A nanobody against a rust fungus protein

The target is the reverse transcriptase/retrotransposon-derived protein RNase H-like domain-containing protein of Austropuccinia psidii MF-1.

Target sequence: MAVDRVKAFESLKQALTTTPLLLMPDFKIPFKLYIDASRDGLGAALHQVQIIKDKPVEGPICFLSRKIKPTEARYGASQMECLCIVWALEKLNYFLGGCVF

Starting nanobody, numbered sequentially rather than by an antibody scheme: QVQLVESGGGSVQAGGSLRLSCVASGDTGGIATVGWFRQAPGKEREGVAALSLGDGKPYYADSVKGRFTVSLDNAKNTVYLQMNSLKPEDTALYYCAASSIEFDGPSLERLYAYWGQGTQVTVSA

Computed backbone of the complex, before any changes:
């Protein structure tokens, strides 16, 4: 009984301490934008490639997601990608503000 | 602060080739993606090709895939669009555009802050 609870507790501690490393944004270098649009939802990830311990490391700055609205379910694939890009640019304005018109 | 100048346009018969050049000048250190767009008479401007300068990954619209190639010459600060097997449907004003966002998906005009004046490509039957 005690062994199973200790093992479960250690597994939870590992999950909480091994979450993906998010990079602090460096506003002096370009951001990299990833878009993923589907019938299930819209997703975006903002990355950068930074020099960490003398090596280039690509990592995430932040992630966004939202559900598709009922009125959007009829969109084609290209319309869904455009919607995702526009939505991502609006939500990521803090990082990308000078690049969006 | 960034100026883009296209060149290499002209007239060619169907089946021919042209190479467009886009020379960037000014404060170019922040450019992360260069795209090629075109606008045919009476039509909306559409993305044709793009090159992510970070990883060198190209993107092509389906209508030009296999016929057009985008490339970079760092020494000359120039991006090229090699257009082969040209068709009358490729007739358009071609624009070079630049973005400070590295992006490897469909080219959308809203991603691009800097634009050239365009160079005319005419493909006769």
């Amino acid at each position: 009984m005690a062994v199973d609870r200790v093992k479960a507790f250690e597994s939870l501690k590992q999950a909480l301490t091994t979450t993906p490393l998010l990079l602090m944004p460096d506003f002096k270098i370009p951001f990299k934008l990833y878009i993923d649009a589907s019938r299930d939802g819209l997703g975006a990830a903002l990355h950068q490639v930074q020099i960490i311990k003398d090596k280039p490391v690509e990592g995430p700055i932040c992630f966004l997601s939202r559900k598709i609205k009922p009125t959007e379910a009829r969109y084609g694939a290209s319309q869904m990608e455009c919607l995702c890009i526009v939505w991502a640019l609006e939500k990521l304005n803090y990082f990308l503000g000078g690049c969006v018109f | 602060q960034v100026q883009l100048v296209e060149s290499g346009g002209g007239s060619v018969q169907a089946g021919g080739s042209l190479r467009l050049s886009c020379v960037a000048s000014g404060d170019t250190g922040g450019i992360a993606t260069v795209g090629w767009f075109r606008q045919a008479p009476g039509k909306e401007r559409e993305g044709v090709a793009a090159l992510s300068l970070g990883d060198g990954k190209p993107y092509y619209a389906d209508s030009v895939k296999g016929r057009f190639t985008v490339s970079l010459d760092n020494a000359k600060n120039t991006v090229y669009l090699q257009m082969n097997s040209l068709k009358p449907e490729d007739t358009a004003l071609y624009y070079c555009a630049a973005s400070s966002i590295e992006f490897d998906g469909p080219s959308l005009e809203r991603l691009y802050a800097y634009w050239g004046q365009g160079t005319q490509v005419t493909v006769s039957a």

Every structure described here, and every gain, loss or lack of effect, is estimated by computation rather than measured.

The first mutant swaps Ile101 to Val in the binder's CDR3 loop, where isoleucine rests against target Leu96 and Cys99. It is predicted to bind more weakly than the starting design, and no reliable pose emerges. Valine is one carbon shorter and may underfill this hydrophobic site.

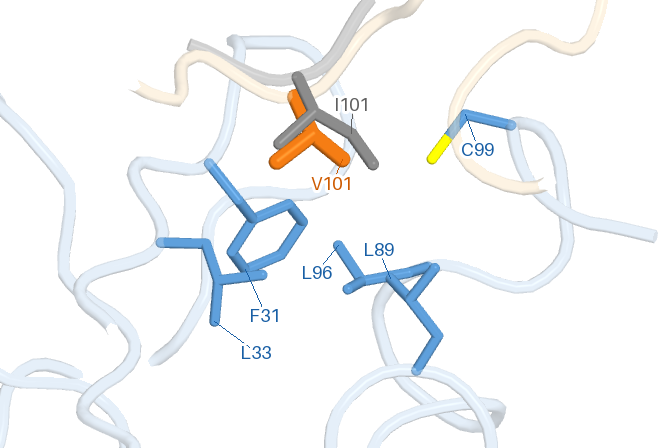
Ile101 to Val, with the old side chain gray, the new one orange, and target residues including Leu96 and Cys99 blue. Throughout, dashed lines are the polar contacts of just the one model drawn; the text goes by what most predictions agree on, which may be fewer bonds.

Also in CDR3, the swap of Leu111 to Ile alters a residue that lies against target Ile85 and Leu89. The mutant ranks lower than the start and cannot be placed with confidence. Both side chains are equally large and nonpolar, so the position of the branch probably matters.

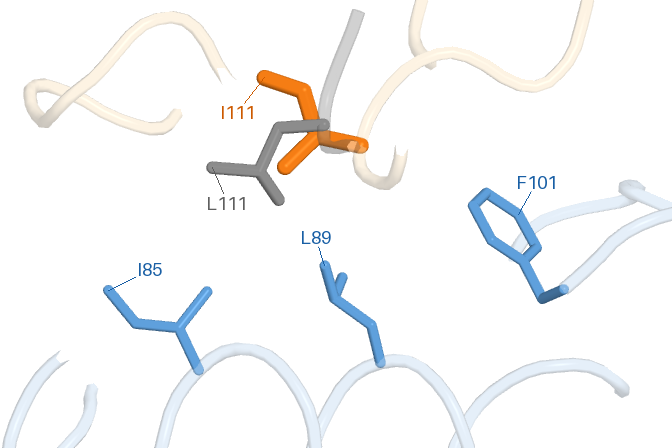
Leu111 to Ile, with target Ile85, Leu89 and Phe101.

In CDR1, Gly30 to Ile adds a side chain where the binder has no lasting target contact. This is predicted to improve binding, and the mutant becomes the current lead. Ile30 leans on target Lys28, plausibly on its hydrocarbon stem. The pose also shifts: binder Ser100 gains a backbone hydrogen bond with target Phe31, Ile101 reaches target Leu33, and Asp55 loses its salt bridge to target Lys32. The benefit may owe something to this repositioning.

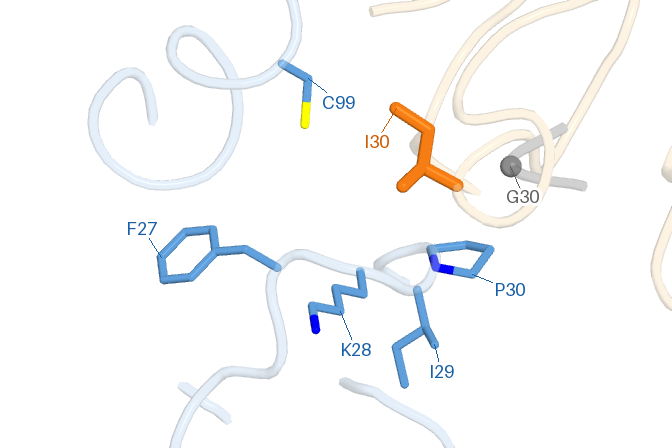
Gly30 to Ile, with target Phe27, Lys28, Ile29 and Pro30.

The next mutant pairs Ile101 to Phe with Ala113 to Phe in CDR3. Ile101 now touches target Leu33 and Leu96, while Ala113 grazes target Val100. The pair scores far below the current lead, with no dependable pose. Either ring could crowd the interface, and their effects cannot be separated.

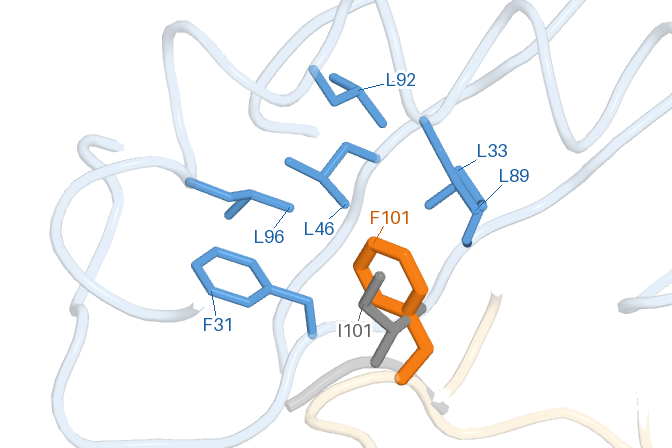
Ile101 to Phe, with target Phe31, Leu33, Leu89 and Leu96.

Ser100 to Asn changes the CDR3 residue whose backbone bonds to that of target Phe31. By the model, this mutant is more likely to bind, and Asn100 is carried forward. The backbone bond persists and no new contact appears, so the contacts leave the gain unexplained.

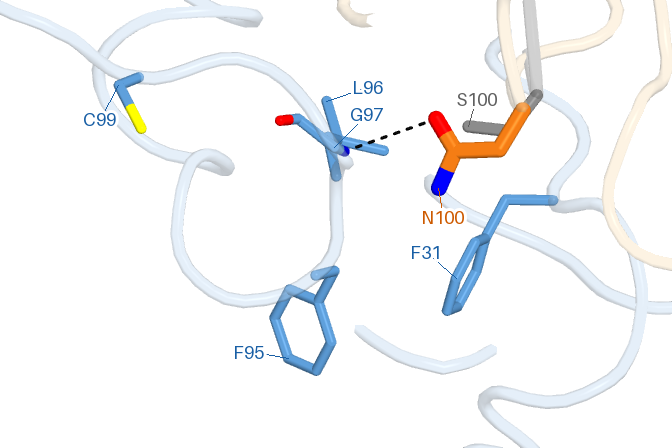
Ser100 to Asn, with target Phe31, Phe95, Leu96 and Gly97.

Ile101 to Trp and Leu111 to Tyr together replace the binder side chains that meet target Leu33 and Leu96, and target Leu89, respectively. Predicted binding is much weaker, and the model finds no convincing arrangement. These leucines may leave too little room for broad aromatic rings, although neither swap is tested alone.

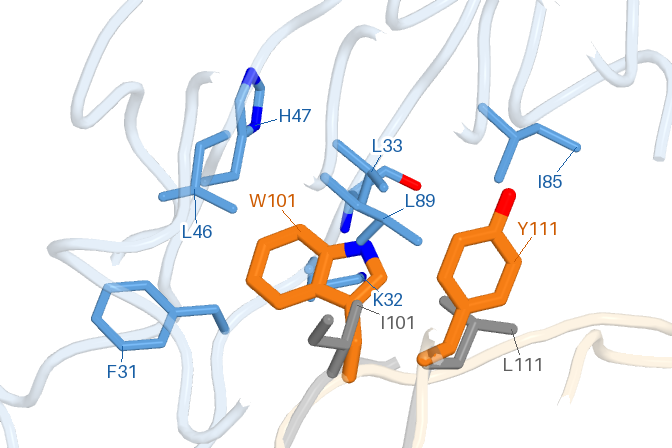
Ile101 to Trp and Leu111 to Tyr, laid onto the earlier pose with target Leu33, Leu46, Ile85 and Leu89.

Asn100 to Glu puts a longer, acidic side chain on the binder residue paired with the backbone of target Phe31. It ranks far lower than the current lead, and its pose is uncertain. A possible cause is the cost of drawing a carboxylate out of water without a compensating partner.

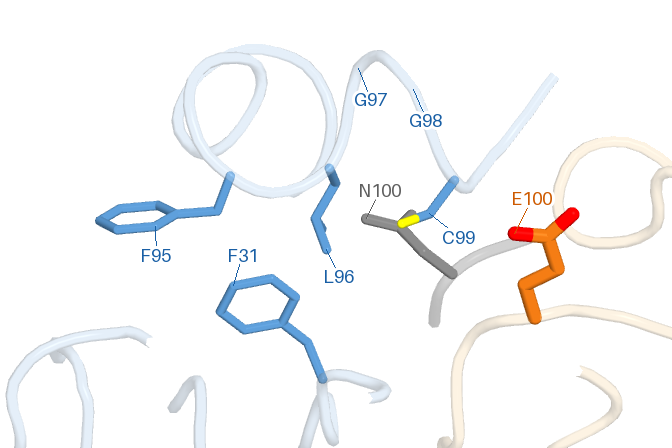
Asn100 to Glu, with target Phe31 and Phe95 through Cys99.

Asn100 to Phe places an aromatic ring at the same backbone-bonded position. This swap is predicted to impair binding. The bond to target Phe31 survives and the ring contacts target Phe31, Val100 and Phe101, but binder Ile101 loses touch with target Leu96. The added packing seems not to repay the disturbance next door.

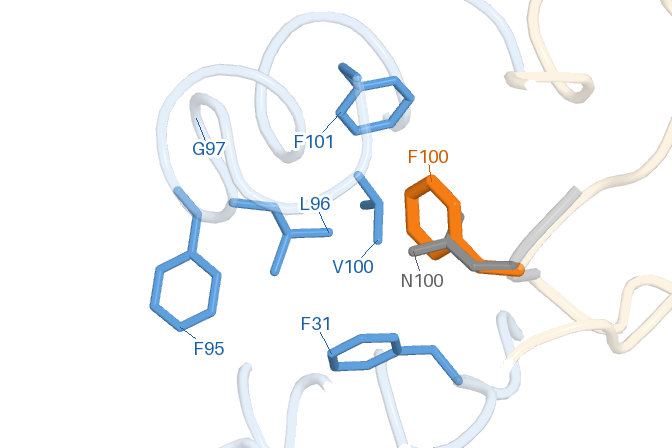
Asn100 to Phe, with target Phe31, Leu96, Val100 and Phe101.

Binder Ala113 now only brushes target Gly98, and the next swap is Ala113 to Asn. The mutant ranks about level with the current lead and is not kept. Asn113 forms a hydrogen bond to the backbone of target Leu96, which may merely replace one the amide would make with water.

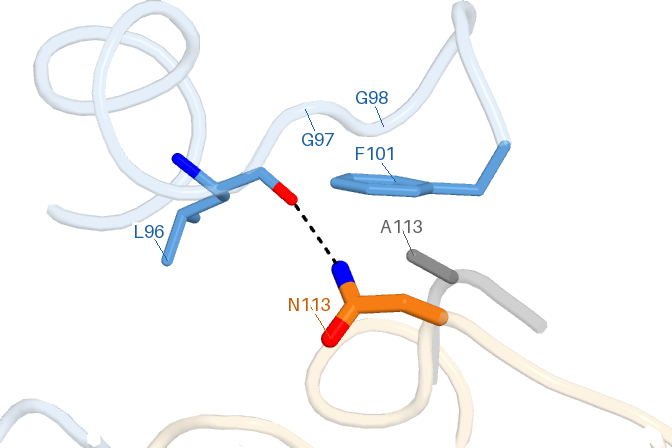
Ala113 to Asn, with target Leu96, Gly97, Gly98 and Phe101.

Ile101 to Arg brings a positive charge to the binder's contact with target Leu33 and Leu96. The model finds this mutant far less likely to bind and cannot settle on a pose. A long, strongly hydrated side chain is presumably a poor match for two leucines.

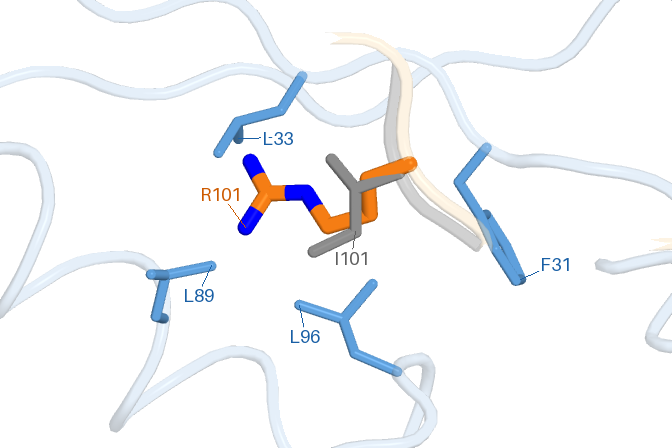
Ile101 to Arg, laid onto the earlier pose with target Phe31, Leu33, Leu89 and Leu96.

Ala113 to Gly removes the methyl group from the binder residue that skims target Gly98. The mutant scores above the current lead and replaces it. Gly113 makes a backbone-to-backbone hydrogen bond with target Cys99. Elsewhere, binder Asn100 bonds to the backbone of target Phe95, Arg110 meets target Leu89, and Tyr114 settles against target Gly97. Glycine's small size and flexibility probably let the two main chains approach more closely.

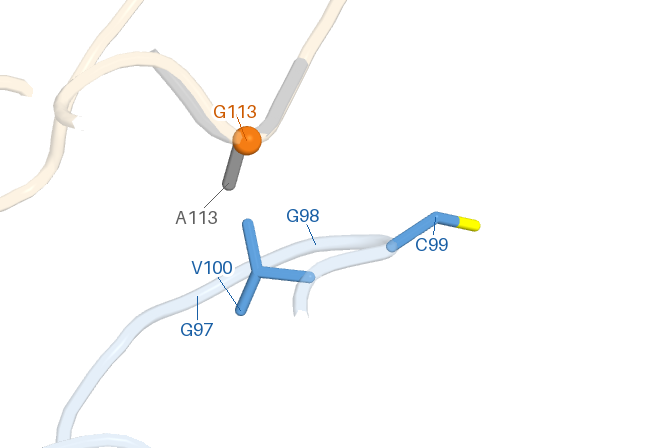
Ala113 to Gly, with target Gly97, Gly98, Cys99 and Val100.

Two CDR3 swaps follow, Ile101 to Glu and Asp104 to Glu. Ile101 sits against target Leu33 and Leu96, whereas Asp104 has no consistent partner. The pair is predicted to impair binding severely and yields no trustworthy pose. Burying a charge at position 101 is the likelier cause, in keeping with the arginine result, though it is not isolated here.

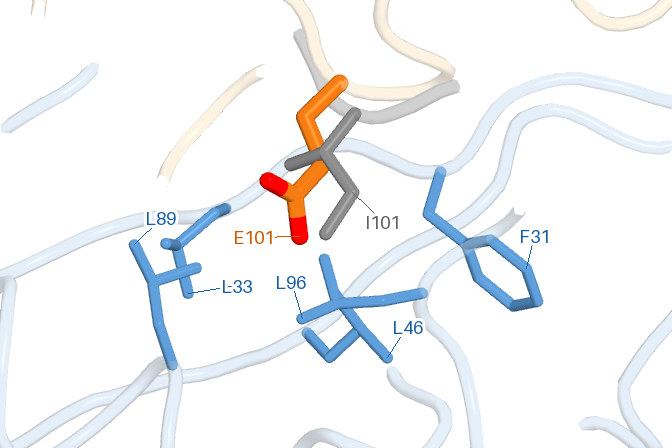
Ile101 to Glu, laid onto the earlier pose with target Phe31, Leu33, Leu89 and Leu96.

Phe103 to Leu removes a CDR3 ring that spans target Leu33 and Ile35, on a strand, and Ile85, on a helix. The mutant scores far below the current lead, and its placement is unresolved. Leucine is still hydrophobic, but may lack the reach and flat face needed to bridge the two elements.

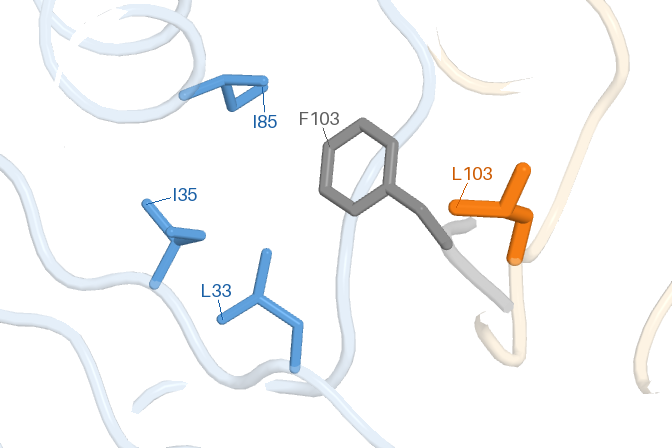
Phe103 to Leu, with target Leu33, Ile35 and Ile85.

Gly29 to Ser in CDR1 comes together with Leu108 to Tyr in CDR3. Gly29 lightly touches target Lys28, Ile29 and Pro30, and Leu108 rests on target Ile85. Predicted binding is essentially unchanged, so the current lead stays. Ser29 bonds to the backbone of target Lys28, while Tyr108 lies against target Glu81 and Ile85 and hydrogen bonds to the former. Binder Arg110 and Leu111 gain helix contacts, but Asn100 trades its bonds to the target backbone at Phe95 and Gly97 for one at Leu96, against which it no longer packs. Gains and losses may cancel.

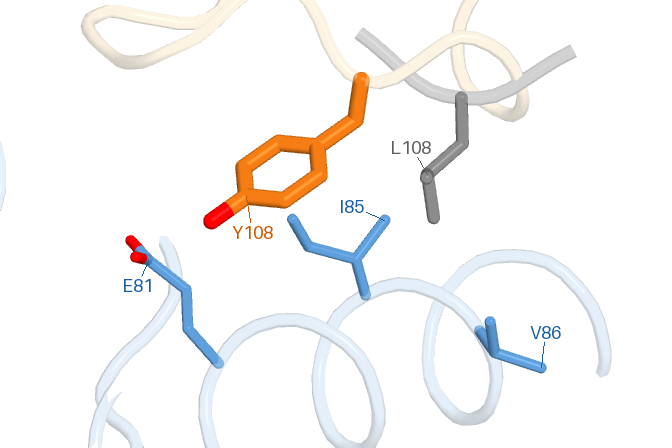
Leu108 to Tyr, with target Glu81, Ile85 and Val86.

Leu111 to Glu sets an acid where the binder touches target Leu89. This mutant is predicted to bind far more weakly, and no clear pose is found. The swap likely sacrifices a leucine-to-leucine contact while pressing a charge against a nonpolar surface.

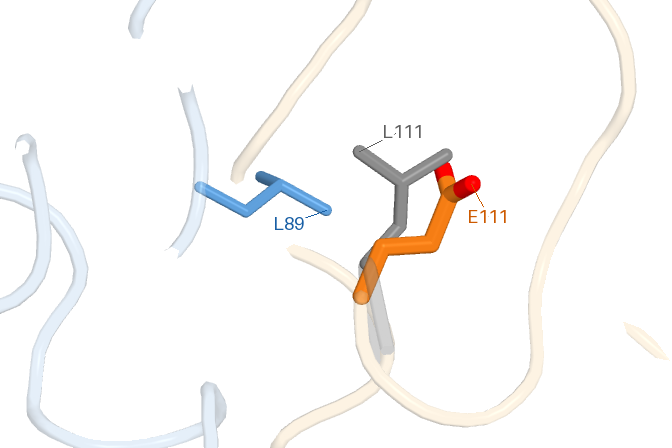
Leu111 to Glu, with target Leu89.

Another mutant combines Asp104 to Ser with Leu108 to Tyr. Binder Asp104 has no stable contact, and Leu108 touches target Ile85. The combination ranks higher and becomes the current lead. Ser104 remains unengaged, while Tyr108 covers target Cys82 and Ile85. Binder Phe103 loses contact with target Ile35, Pro106 leaves target Ile85, and Arg110 gives up a salt bridge to target Glu90. Broader coverage of the helix or removal of a charge may help, but neither swap is isolated, and Tyr108 brings no net gain when paired with Ser29.

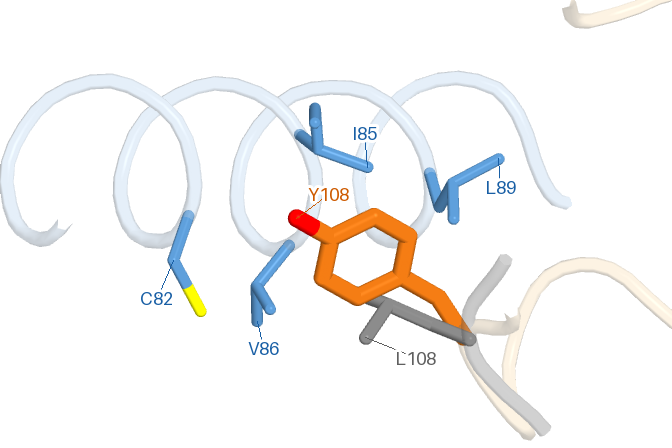
Leu108 to Tyr, with target Cys82, Ile85, Val86 and Leu89.

Phe103 to Tyr and Leu111 to Ile are then made together. Binder Phe103 contacts target Leu33 and Ile85, and Leu111 contacts target Leu89. By the model, the mutant is much less likely to bind. Tyr103 keeps target Ile85 but loses Leu33, and although Ile111 still meets target Leu89, binder Arg110 no longer does. The hydroxyl may be unwelcome in a nonpolar site, but Ile111 alone is unfavorable in the starting design and could share the blame.

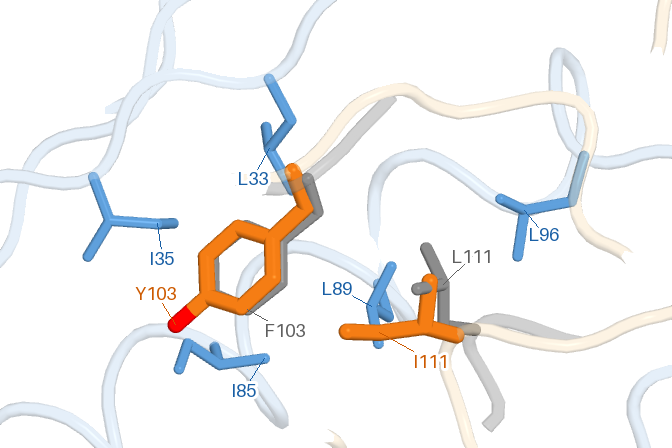
Phe103 to Tyr and Leu111 to Ile, with target Leu33, Ile85 and Leu89.

Phe103 to Leu is tried again, now in a binder carrying Ser104 and Tyr108, where the phenylalanine touches target Leu33 and Ile85. It ranks far lower, without a credible pose. The larger residue at position 108 apparently cannot make up for the missing ring.

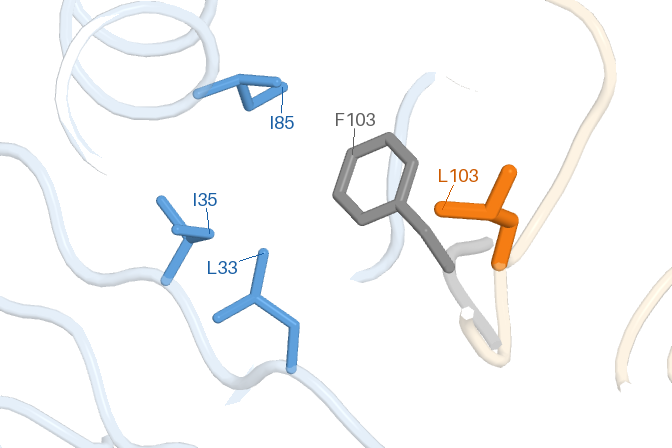
Phe103 to Leu, with target Leu33, Ile35 and Ile85.

In CDR2, Lys57 to Arg exchanges one basic residue for another at a position with no sustained target contact. The mutant scores about the same as the current lead and is not adopted. Binder Tyr108 picks up a contact with target Val86, but Arg57 finds no steady partner, which probably accounts for the lack of effect.

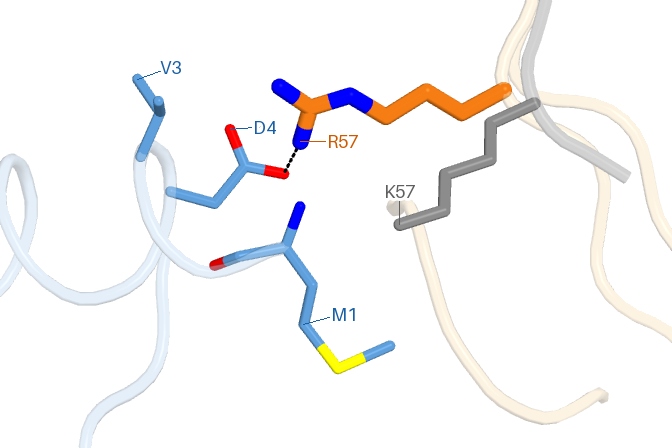
Lys57 to Arg, with target Met1, Val3 and Asp4.

The best design overall carries Gly30 to Ile, Ser100 to Asn, Asp104 to Ser, Leu108 to Tyr and Ala113 to Gly. It ranks far higher than the start, and its interface is predicted with confidence.

Final sequence: QVQLVESGGGSVQAGGSLRLSCVASGDTGIIATVGWFRQAPGKEREGVAALSLGDGKPYYADSVKGRFTVSLDNAKNTVYLQMNSLKPEDTALYYCAASNIEFSGPSYERLYGYWGQGTQVTVSA

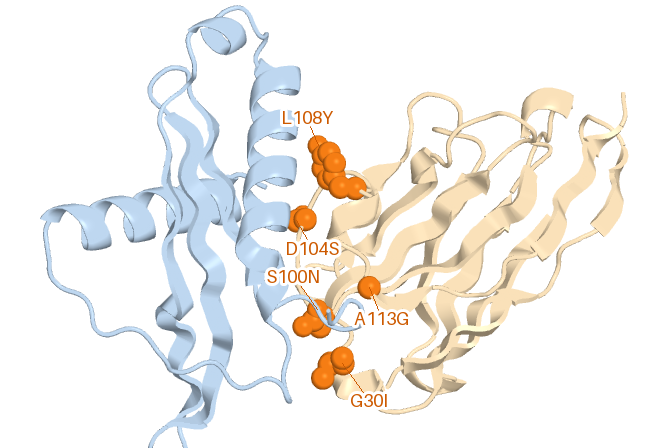
The final complex, with the target pale blue, the binder pale orange, and side chains that differ from the start as orange spheres.

Against this target, the predictions favor a CDR3 that combines backbone pairing with closely fitted hydrophobic side chains. Binder Asn100 and Glu102 pair with the main chain of target Phe31, and Glu102 also with that of Leu33. Isoleucine is preferred at binder position 101, against target Leu33 and Leu96; phenylalanine at 103, bridging target Leu33 and Ile85; and leucine at 111, on target Leu89. Binder Tyr108, favored in company with Ser104, joins Arg110 in covering the target helix.

Along the target stretch from Phe95 to Cys99, the model prefers a compact, neutral amide at binder position 100 and glycine at 113, with Tyr114 lying over the target's two glycines. In CDR1, nonpolar Ile30 and Ala32 add support at target Lys28 and Pro30. The predictions argue against charge at binder positions 101 and 111, an acid or a large ring at 100, and probably aromatic bulk at 101. Even conservative swaps at 101, 103 and 111 are disfavored, and an extra contact is not expected to help if it unsettles those already made.